# Nanobody design against the accessory protein TnpB

The target is the IS66 family insertion sequence element accessory protein TnpB: MEPWIMLFNSFSGLHVYLYRQPTDMRKSFEGLSGIVSSALDANPLSGDVFVFLNKRRDRIKLMLWDRDGFWIFYKRLEKGTFQLPAIDSSMDAVELSYDMLWLMIAGIDSNFIKRRPRYVLKNGTTC

The starting nanobody, numbered sequentially along its chain, is: QVQLVESGGGLVQPGRSLRLSCAASGYTRTILRMAWYRQAPGKQRELVASITLLSNAEYADSVKGRFTISRDNGKNTVYLQMNSLKPEDTAVYYCNVGLGKYWGQGTQVTVSS

The predicted pose of the binder on its target:
Amino acid sequence: MEPWIMLFNSFSGLHVYLYRQPTDMRKSFEGLSGIVSSALDANPLSGDVFVFLNKRRDRIKLMLWDRDGFWIFYKRLEKGTFQLPAIDSSMDAVELSYDMLWLMIAGIDSNFIKRRPRYVLKNGTTC
Amino acid sequence: QVQLVESGGGLVQPGRSLRLSCAASGYTRTILRMAWYRQAPGKQRELVASITLLSNAEYADSVKGRFTISRDNGKNTVYLQMNSLKPEDTAVYYCNVGLGKYWGQGTQVTVSS
């Protein structure tokens, strides 16, 4: 079992937000939480996952508050880039479904994937 | 500077409906998630419903099937359609944006005969 699959399964049921502006990867906890609080005008302690990409899109950081501290998960691609989802240029951030985050990390172009219909339980969760 | 204005509360009989609205002004950013919370006397504030930018809605179990959350991104406004109201829905309802950062002053909903 891939260790990163185990990690990303723990993100299921959390909301994931991609910050759309290029982010300097020298930023760490204070710098990234500062982006959430000032540029997104949101609470960095919410427990949601915040995703940041550098300009070349070969580096990604995922940050979340977990009970008493922040986690940052940081990955560098040795070849290739992370594919951004379709972008409305008027928005500072986009929400990613767990599936879209996983596809972006795995290097699959989400722009060419069409979700097939599935039965939906009445609580609004897609199965 | 950021202001949340709730409206639509009131006194209604059980089984009736209300529609709450919350308009967010002073925002220059995209609102990622809009939510309704409620607090009954002597109880802790609880999430009622939330809706994300992708229009994914989540509901407390106690309101599923009766309440519907929606949002108008052009107006930065969130709505809560409350059908089949019960006395246990009596509470002050609060609007929330910024993932817990900004709160409205609340609107009272009272369900009684």

All structures and outcomes here are computational predictions about the binding interface, not measurements.

## CDR1 and CDR2

What does Arg29Asp + Leu32Met do to the nanobody's CDR1? Computed binding goes down sharply, and the mutant cannot be placed reliably. In the starting design, Arg29 lies against the target's Ala39, Leu40 and Asp41, hydrogen-bonding to the Ala39 backbone, while Leu32 touches target Tyr17. Aspartate may be repelled by Asp41, and flexible methionine may fit less snugly.

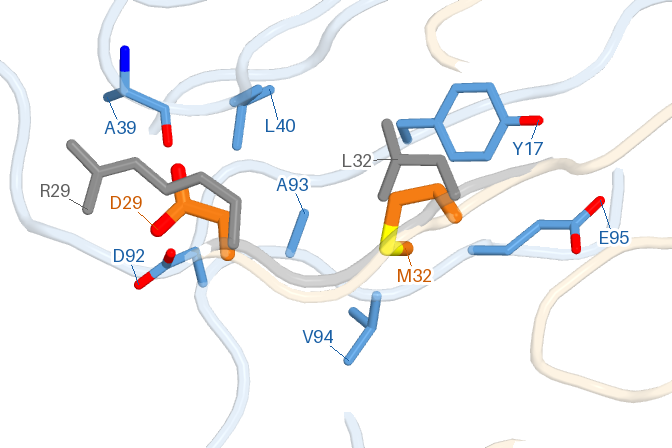
Arg29Asp + Leu32Met near target Tyr17, Ala39 and Leu40, with the mutant laid onto the earlier pose, old side chains gray, new ones orange and target residues blue. Dashes in these pictures mark polar contacts in a single prediction; some don't hold up in repeat predictions, and the text doesn't count them.

How does Leu32Val + Leu54Thr fare? It scores far below the starting design, with no dependable pose. Both new side chains branch close to the backbone. Valine may fall short of target Tyr17, and threonine may sit awkwardly in CDR2, where Leu54 rests against target Glu95.

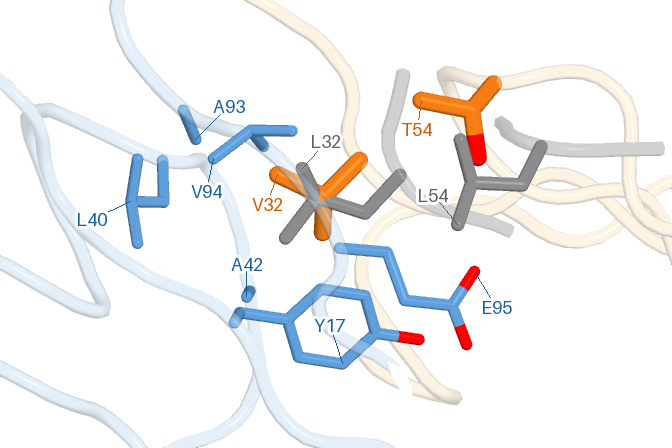
Leu32Val + Leu54Thr with target Tyr17, Leu40 and Glu95.

## Across the three loops

What follows from Thr52Pro + Leu99Phe? The modelled interaction gets weaker, and the docking becomes uncertain. The binder's Thr52 touches target His15 and hydrogen-bonds to Glu95, a bond proline cannot donate. In CDR3, Leu99 nestles among the target's Tyr17, Ala42, Ser46 and Phe50, where a rigid ring may be too bulky.

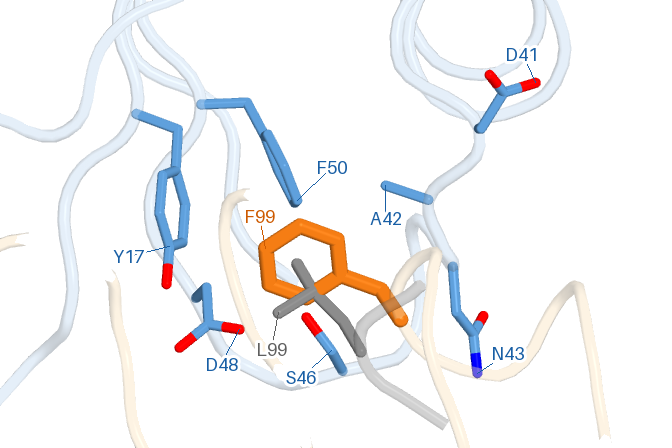
Leu99Phe among target Tyr17, Ala42, Ser46 and Phe50.

And Arg33Thr + Leu54Tyr? This pair is predicted to be damaging, and no clear arrangement emerges. The binder's Arg33 leans on target His15 and forms a salt bridge with Asp48, for which threonine has neither the reach nor the charge. Tyrosine also adds bulk beside target Glu95, so either substitution could be responsible.

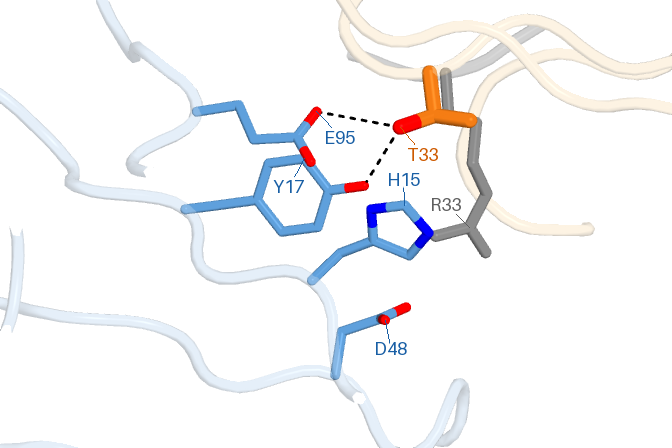
Arg33Thr with target His15, Tyr17 and Asp48.

Where does Thr30Glu + Tyr102Arg rank? It scores below the starting design, without a trustworthy pose. Thr30 in CDR1 only grazes the target's Leu40, Met91 and Asp92, and glutamate would bring like charges together near Asp92. Tyr102 in CDR3 rests on target Asp41 and hydrogen-bonds to it. Arginine could in principle pair with that acid, but loses the ring's shape.

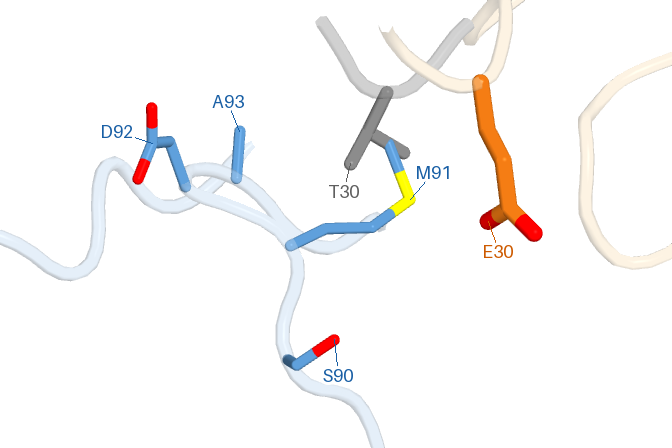
Thr30Glu beside target Met91 and Asp92.

What happens with Gly98Lys + Tyr102Phe, both in CDR3? Computed binding goes down, and the binder's position is unresolved. Gly98 makes a backbone-to-backbone hydrogen bond with target Asn43, and lysine may restrict the loop's shape there. Phenylalanine keeps the ring of Tyr102 but lacks its hydroxyl, the likely donor to target Asp41.

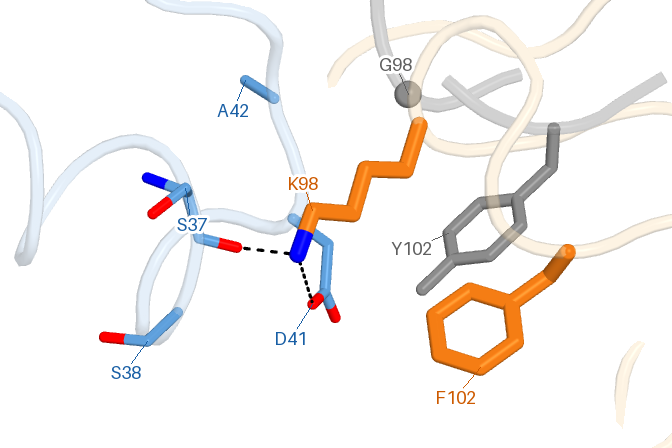
Gly98Lys + Tyr102Phe near target Ser37, Asp41 and Ala42.

How about Met34Ala + Lys101Ile? The modelled interaction weakens, with no convincing placement. Lys101 in CDR3 forms a salt bridge with target Asp41, hydrogen-bonds to the Ser37 backbone and touches Ala42. Isoleucine puts a nonpolar group in that polar spot. Met34 has no consistent target contact, but shortening this usually buried residue could loosen the nanobody's core.

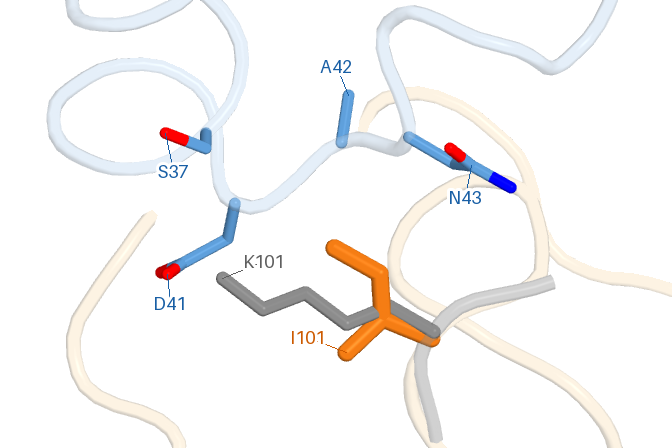
Lys101Ile with target Ser37, Asp41 and Ala42.

What comes of Thr52Ser + Leu99Ser? Computed binding goes up, and this mutant becomes the current lead. Ser52 keeps threonine's contact with target His15 and its hydrogen bond to Glu95. Ser99 gives up leucine's contacts with target Tyr17, Ser46 and Phe50, lying against Ala42 and Asn43 and hydrogen-bonding to the Asn43 backbone.

Other binder residues adjust. Tyr27 gains a hydrogen bond and Arg29 a salt bridge to target Asp41, while the Leu53 backbone bonds to target Glu95. Arg29 leaves target Leu40, and Gly98 and Lys101 lose their bonds to target Asn43 and Ser37, respectively. The smaller side chains may let the loops settle differently, though neither can be credited alone.

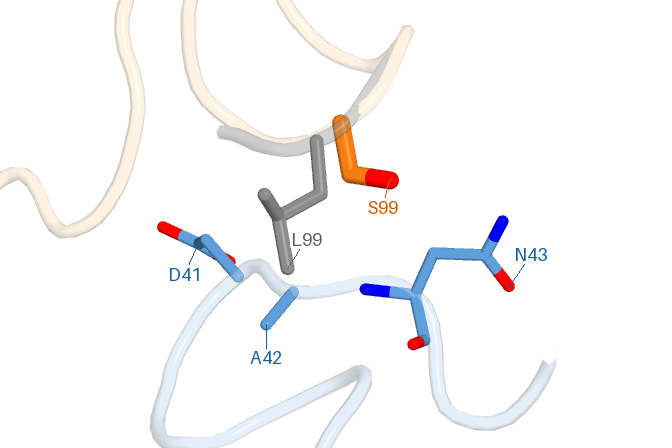
Leu99Ser beside target Asp41, Ala42 and Asn43, with the old binder laid onto the new pose.

What does Arg33His + Gly98Lys do on this background? It scores far below the current lead and cannot be docked with confidence. Histidine, shorter and mostly neutral, is unlikely to keep Arg33's salt bridge to target Asp48. Gly98 now only brushes target Asp41, so any cost of lysine there may lie in crowding or loop shape.

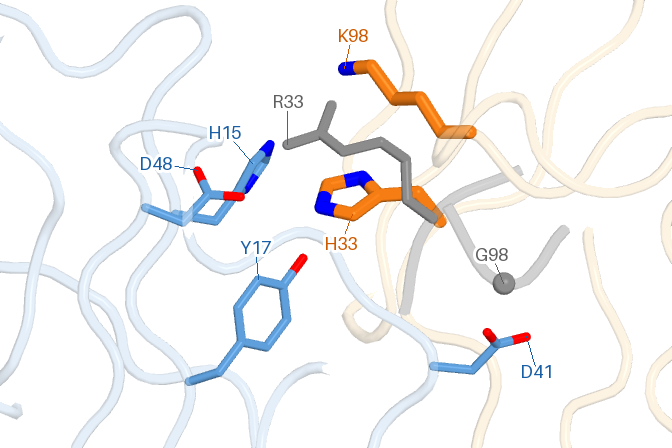
Arg33His + Gly98Lys with target His15, Asp41 and Asp48.

## The CDR2 turn and its neighbours

How does the nanobody respond to Leu54Gly + Ser55Gly? The pair is predicted to be advantageous and is carried forward. Gly54 loses leucine's side-chain contact with target Glu95 but retains the backbone hydrogen bond. Gly55 just reaches Glu95, whereas serine had no lasting contact.

The binder's Asn56 gains a hydrogen bond to Glu95 and Leu32 now touches target Leu40, while Ser99 loses its close contact with target Asn43. Glycines may let the turn bend more comfortably, which would fit the poorer mutants carrying threonine or tyrosine at 54.

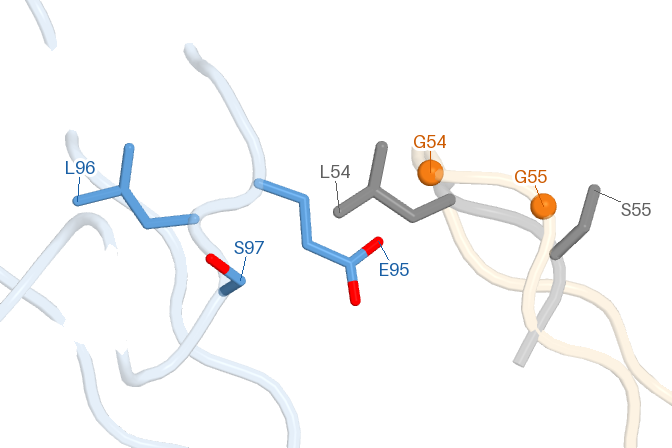
Leu54Gly + Ser55Gly near target Glu95, Leu96 and Ser97.

What about Leu32Phe + Arg33Gln in CDR1? The modelled interaction gets much weaker, leaving no reliable pose. Leu32 sits against target Tyr17 and Leu40, where phenylalanine may not fit. Arg33 by now only skims target His15 and Tyr17, so its contacts explain little of the drop.

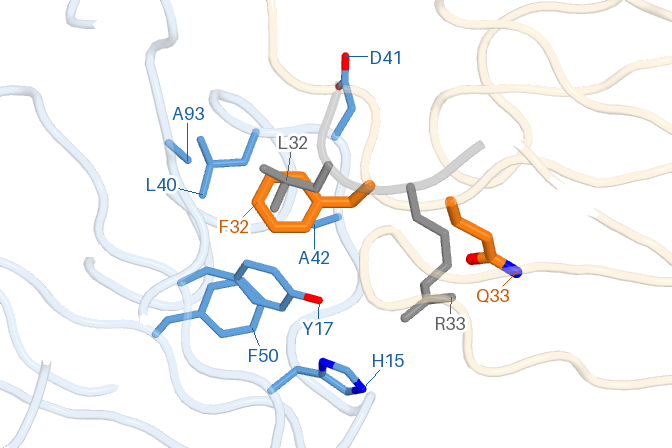
Leu32Phe + Arg33Gln with target His15, Tyr17 and Leu40.

How does Arg29Tyr + Arg33Ile compare? Computed binding falls steeply, and the placement is uncertain. Arg29 hydrogen-bonds to the target's Ser38 backbone, lies along Ala39 and forms a salt bridge with Asp41, which tyrosine cannot reproduce. With Arg33 also gone, the binder loses positive charge facing an acidic surface, a plausible added cost.

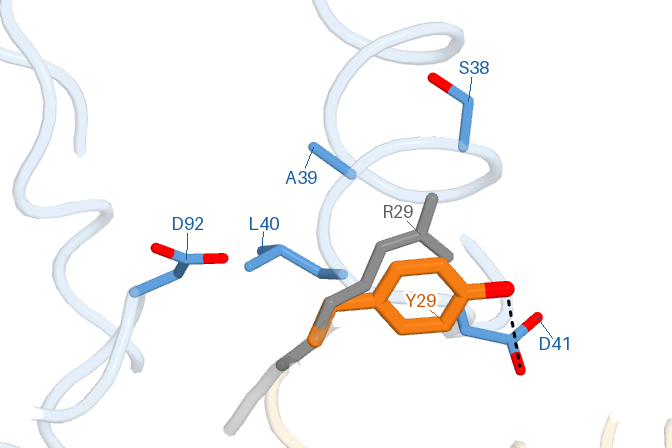
Arg29Tyr near target Ser38, Ala39 and Asp41.

What is the effect of Leu32Phe + Leu53Ile? It is predicted to be severely damaging, with no well-defined complex. Phenylalanine may again crowd target Tyr17 and Leu40. Leu53 in CDR2 lies over the target's Met91, Val94 and Glu95, its backbone bonded to Glu95, and isoleucine's different branching could disturb that fit.

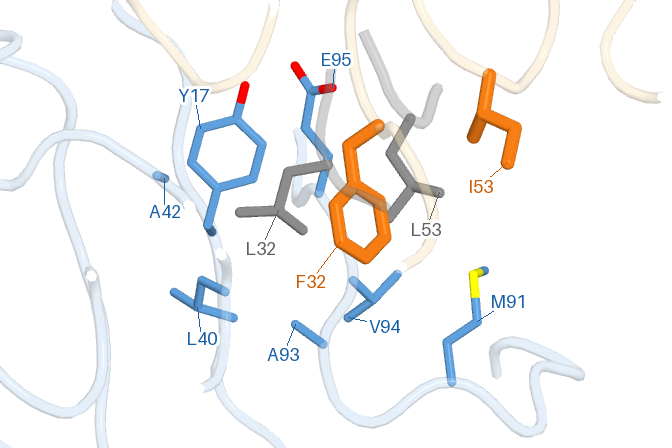
Leu32Phe + Leu53Ile with target Tyr17, Leu40, Met91, Val94 and Glu95.

## The contacts around target Glu95 and Asp41

Where does Asn56Tyr + Lys101Asn land? It scores above the current lead and takes its place. In CDR2, Asn56 touches target His15 and hydrogen-bonds to Glu95. Tyrosine gives up that bond but spreads across the target's His15, Glu95 and Thr125. Asn101 remains polar but only grazes target Asp41, losing lysine's salt bridge.

The binder's Ser99 now hydrogen-bonds to Asp41, including backbone to backbone, and Leu53 shifts its side-chain contact from target Glu95 to Ala93. The broad ring and the new bonds may outweigh the losses, although the substitutions are not tested separately.

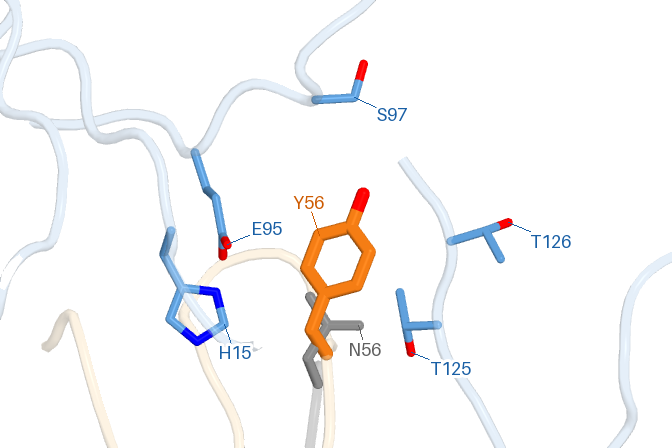
Asn56Tyr with target His15, Glu95 and Thr125.

What does Leu32Tyr + Ser52Asn bring? Computed binding goes down by a wide margin, and no credible pose remains. Tyrosine puts a large ring with a polar tip where Leu32 meets target Tyr17 and Leu40. Asparagine can hydrogen-bond, but may be too long to copy Ser52's fit against target His15 and Glu95.

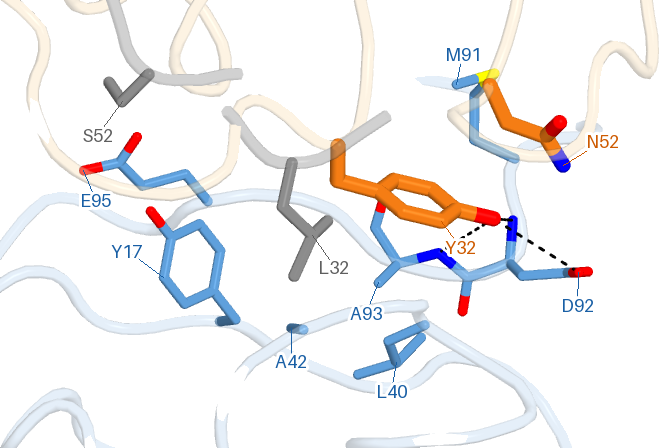
Leu32Tyr + Ser52Asn with target Tyr17, Leu40 and Glu95.

How does Leu53Ile + Ser99Glu turn out? The modelled interaction gets weaker, so the current lead stays. Ile53 touches target Tyr17 and Met91 instead of Ala93 and Val94, and the backbone bond to Glu95 disappears. Glu99 lies against target Ala42 and Asn43 without serine's hydrogen bonds to Asp41, perhaps because the acids repel. The binder's Asn101 gains a bond to Asp41, while Ser52 loses touch with target His15.

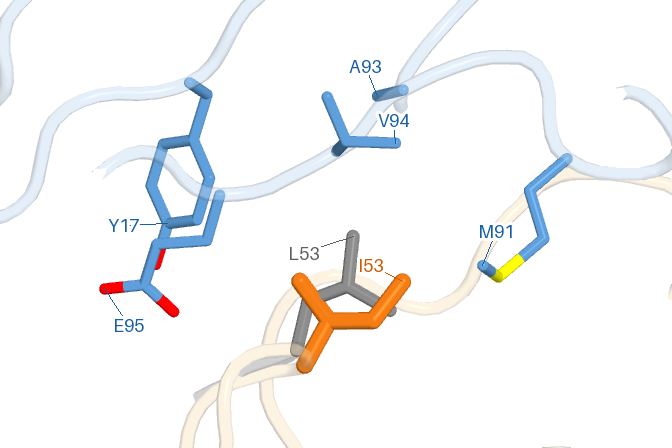
Leu53Ile with target Tyr17, Met91, Ala93, Val94 and Glu95.

## The whole interface

The best design carries Thr52Ser + Leu54Gly + Ser55Gly + Asn56Tyr + Leu99Ser + Lys101Asn. It scores far above the starting nanobody, with moderate confidence in its predicted interface.

Its sequence is: QVQLVESGGGLVQPGRSLRLSCAASGYTRTILRMAWYRQAPGKQRELVASISLGGYAEYADSVKGRFTISRDNGKNTVYLQMNSLKPEDTAVYYCNVGSGNYWGQGTQVTVSS

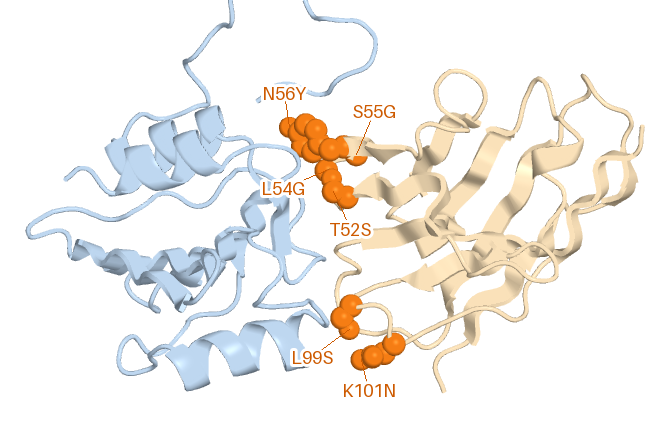
The final complex, with the target pale blue, the binder pale orange and the side chains that differ from the start as orange spheres.

The predictions favor a binder that holds both of the target's acidic anchors, Asp41 and Glu95. Around Asp41, they favor hydrogen-bond donors at binder positions 27 and 99 (tyrosine and a small serine) and a positive arginine at 29. Around Glu95, they favor serine at 52, backbone hydrogen bonds from 53 and 54, glycines at 54 and 55, and an aromatic ring at 56 that also covers target His15 and Thr125.

Between these anchors, the favored nonpolar side chains are the binder's Leu32, against target Tyr17 and Leu40, and Leu53, against target Ala93 and Val94. Binder Thr30 and framework Asn73 add contacts with target Met91.

The predictions argue against replacing Leu32, since every such mutant scores far lower, and against replacing Arg33, despite its sparse final contacts. They also disfavor acids at binder positions 29, 30 and 99, isoleucine at 53, lysine at 98 and bulk at 52, 54 or 99. Because every substitution comes with a partner, these preferences for individual positions remain inferences.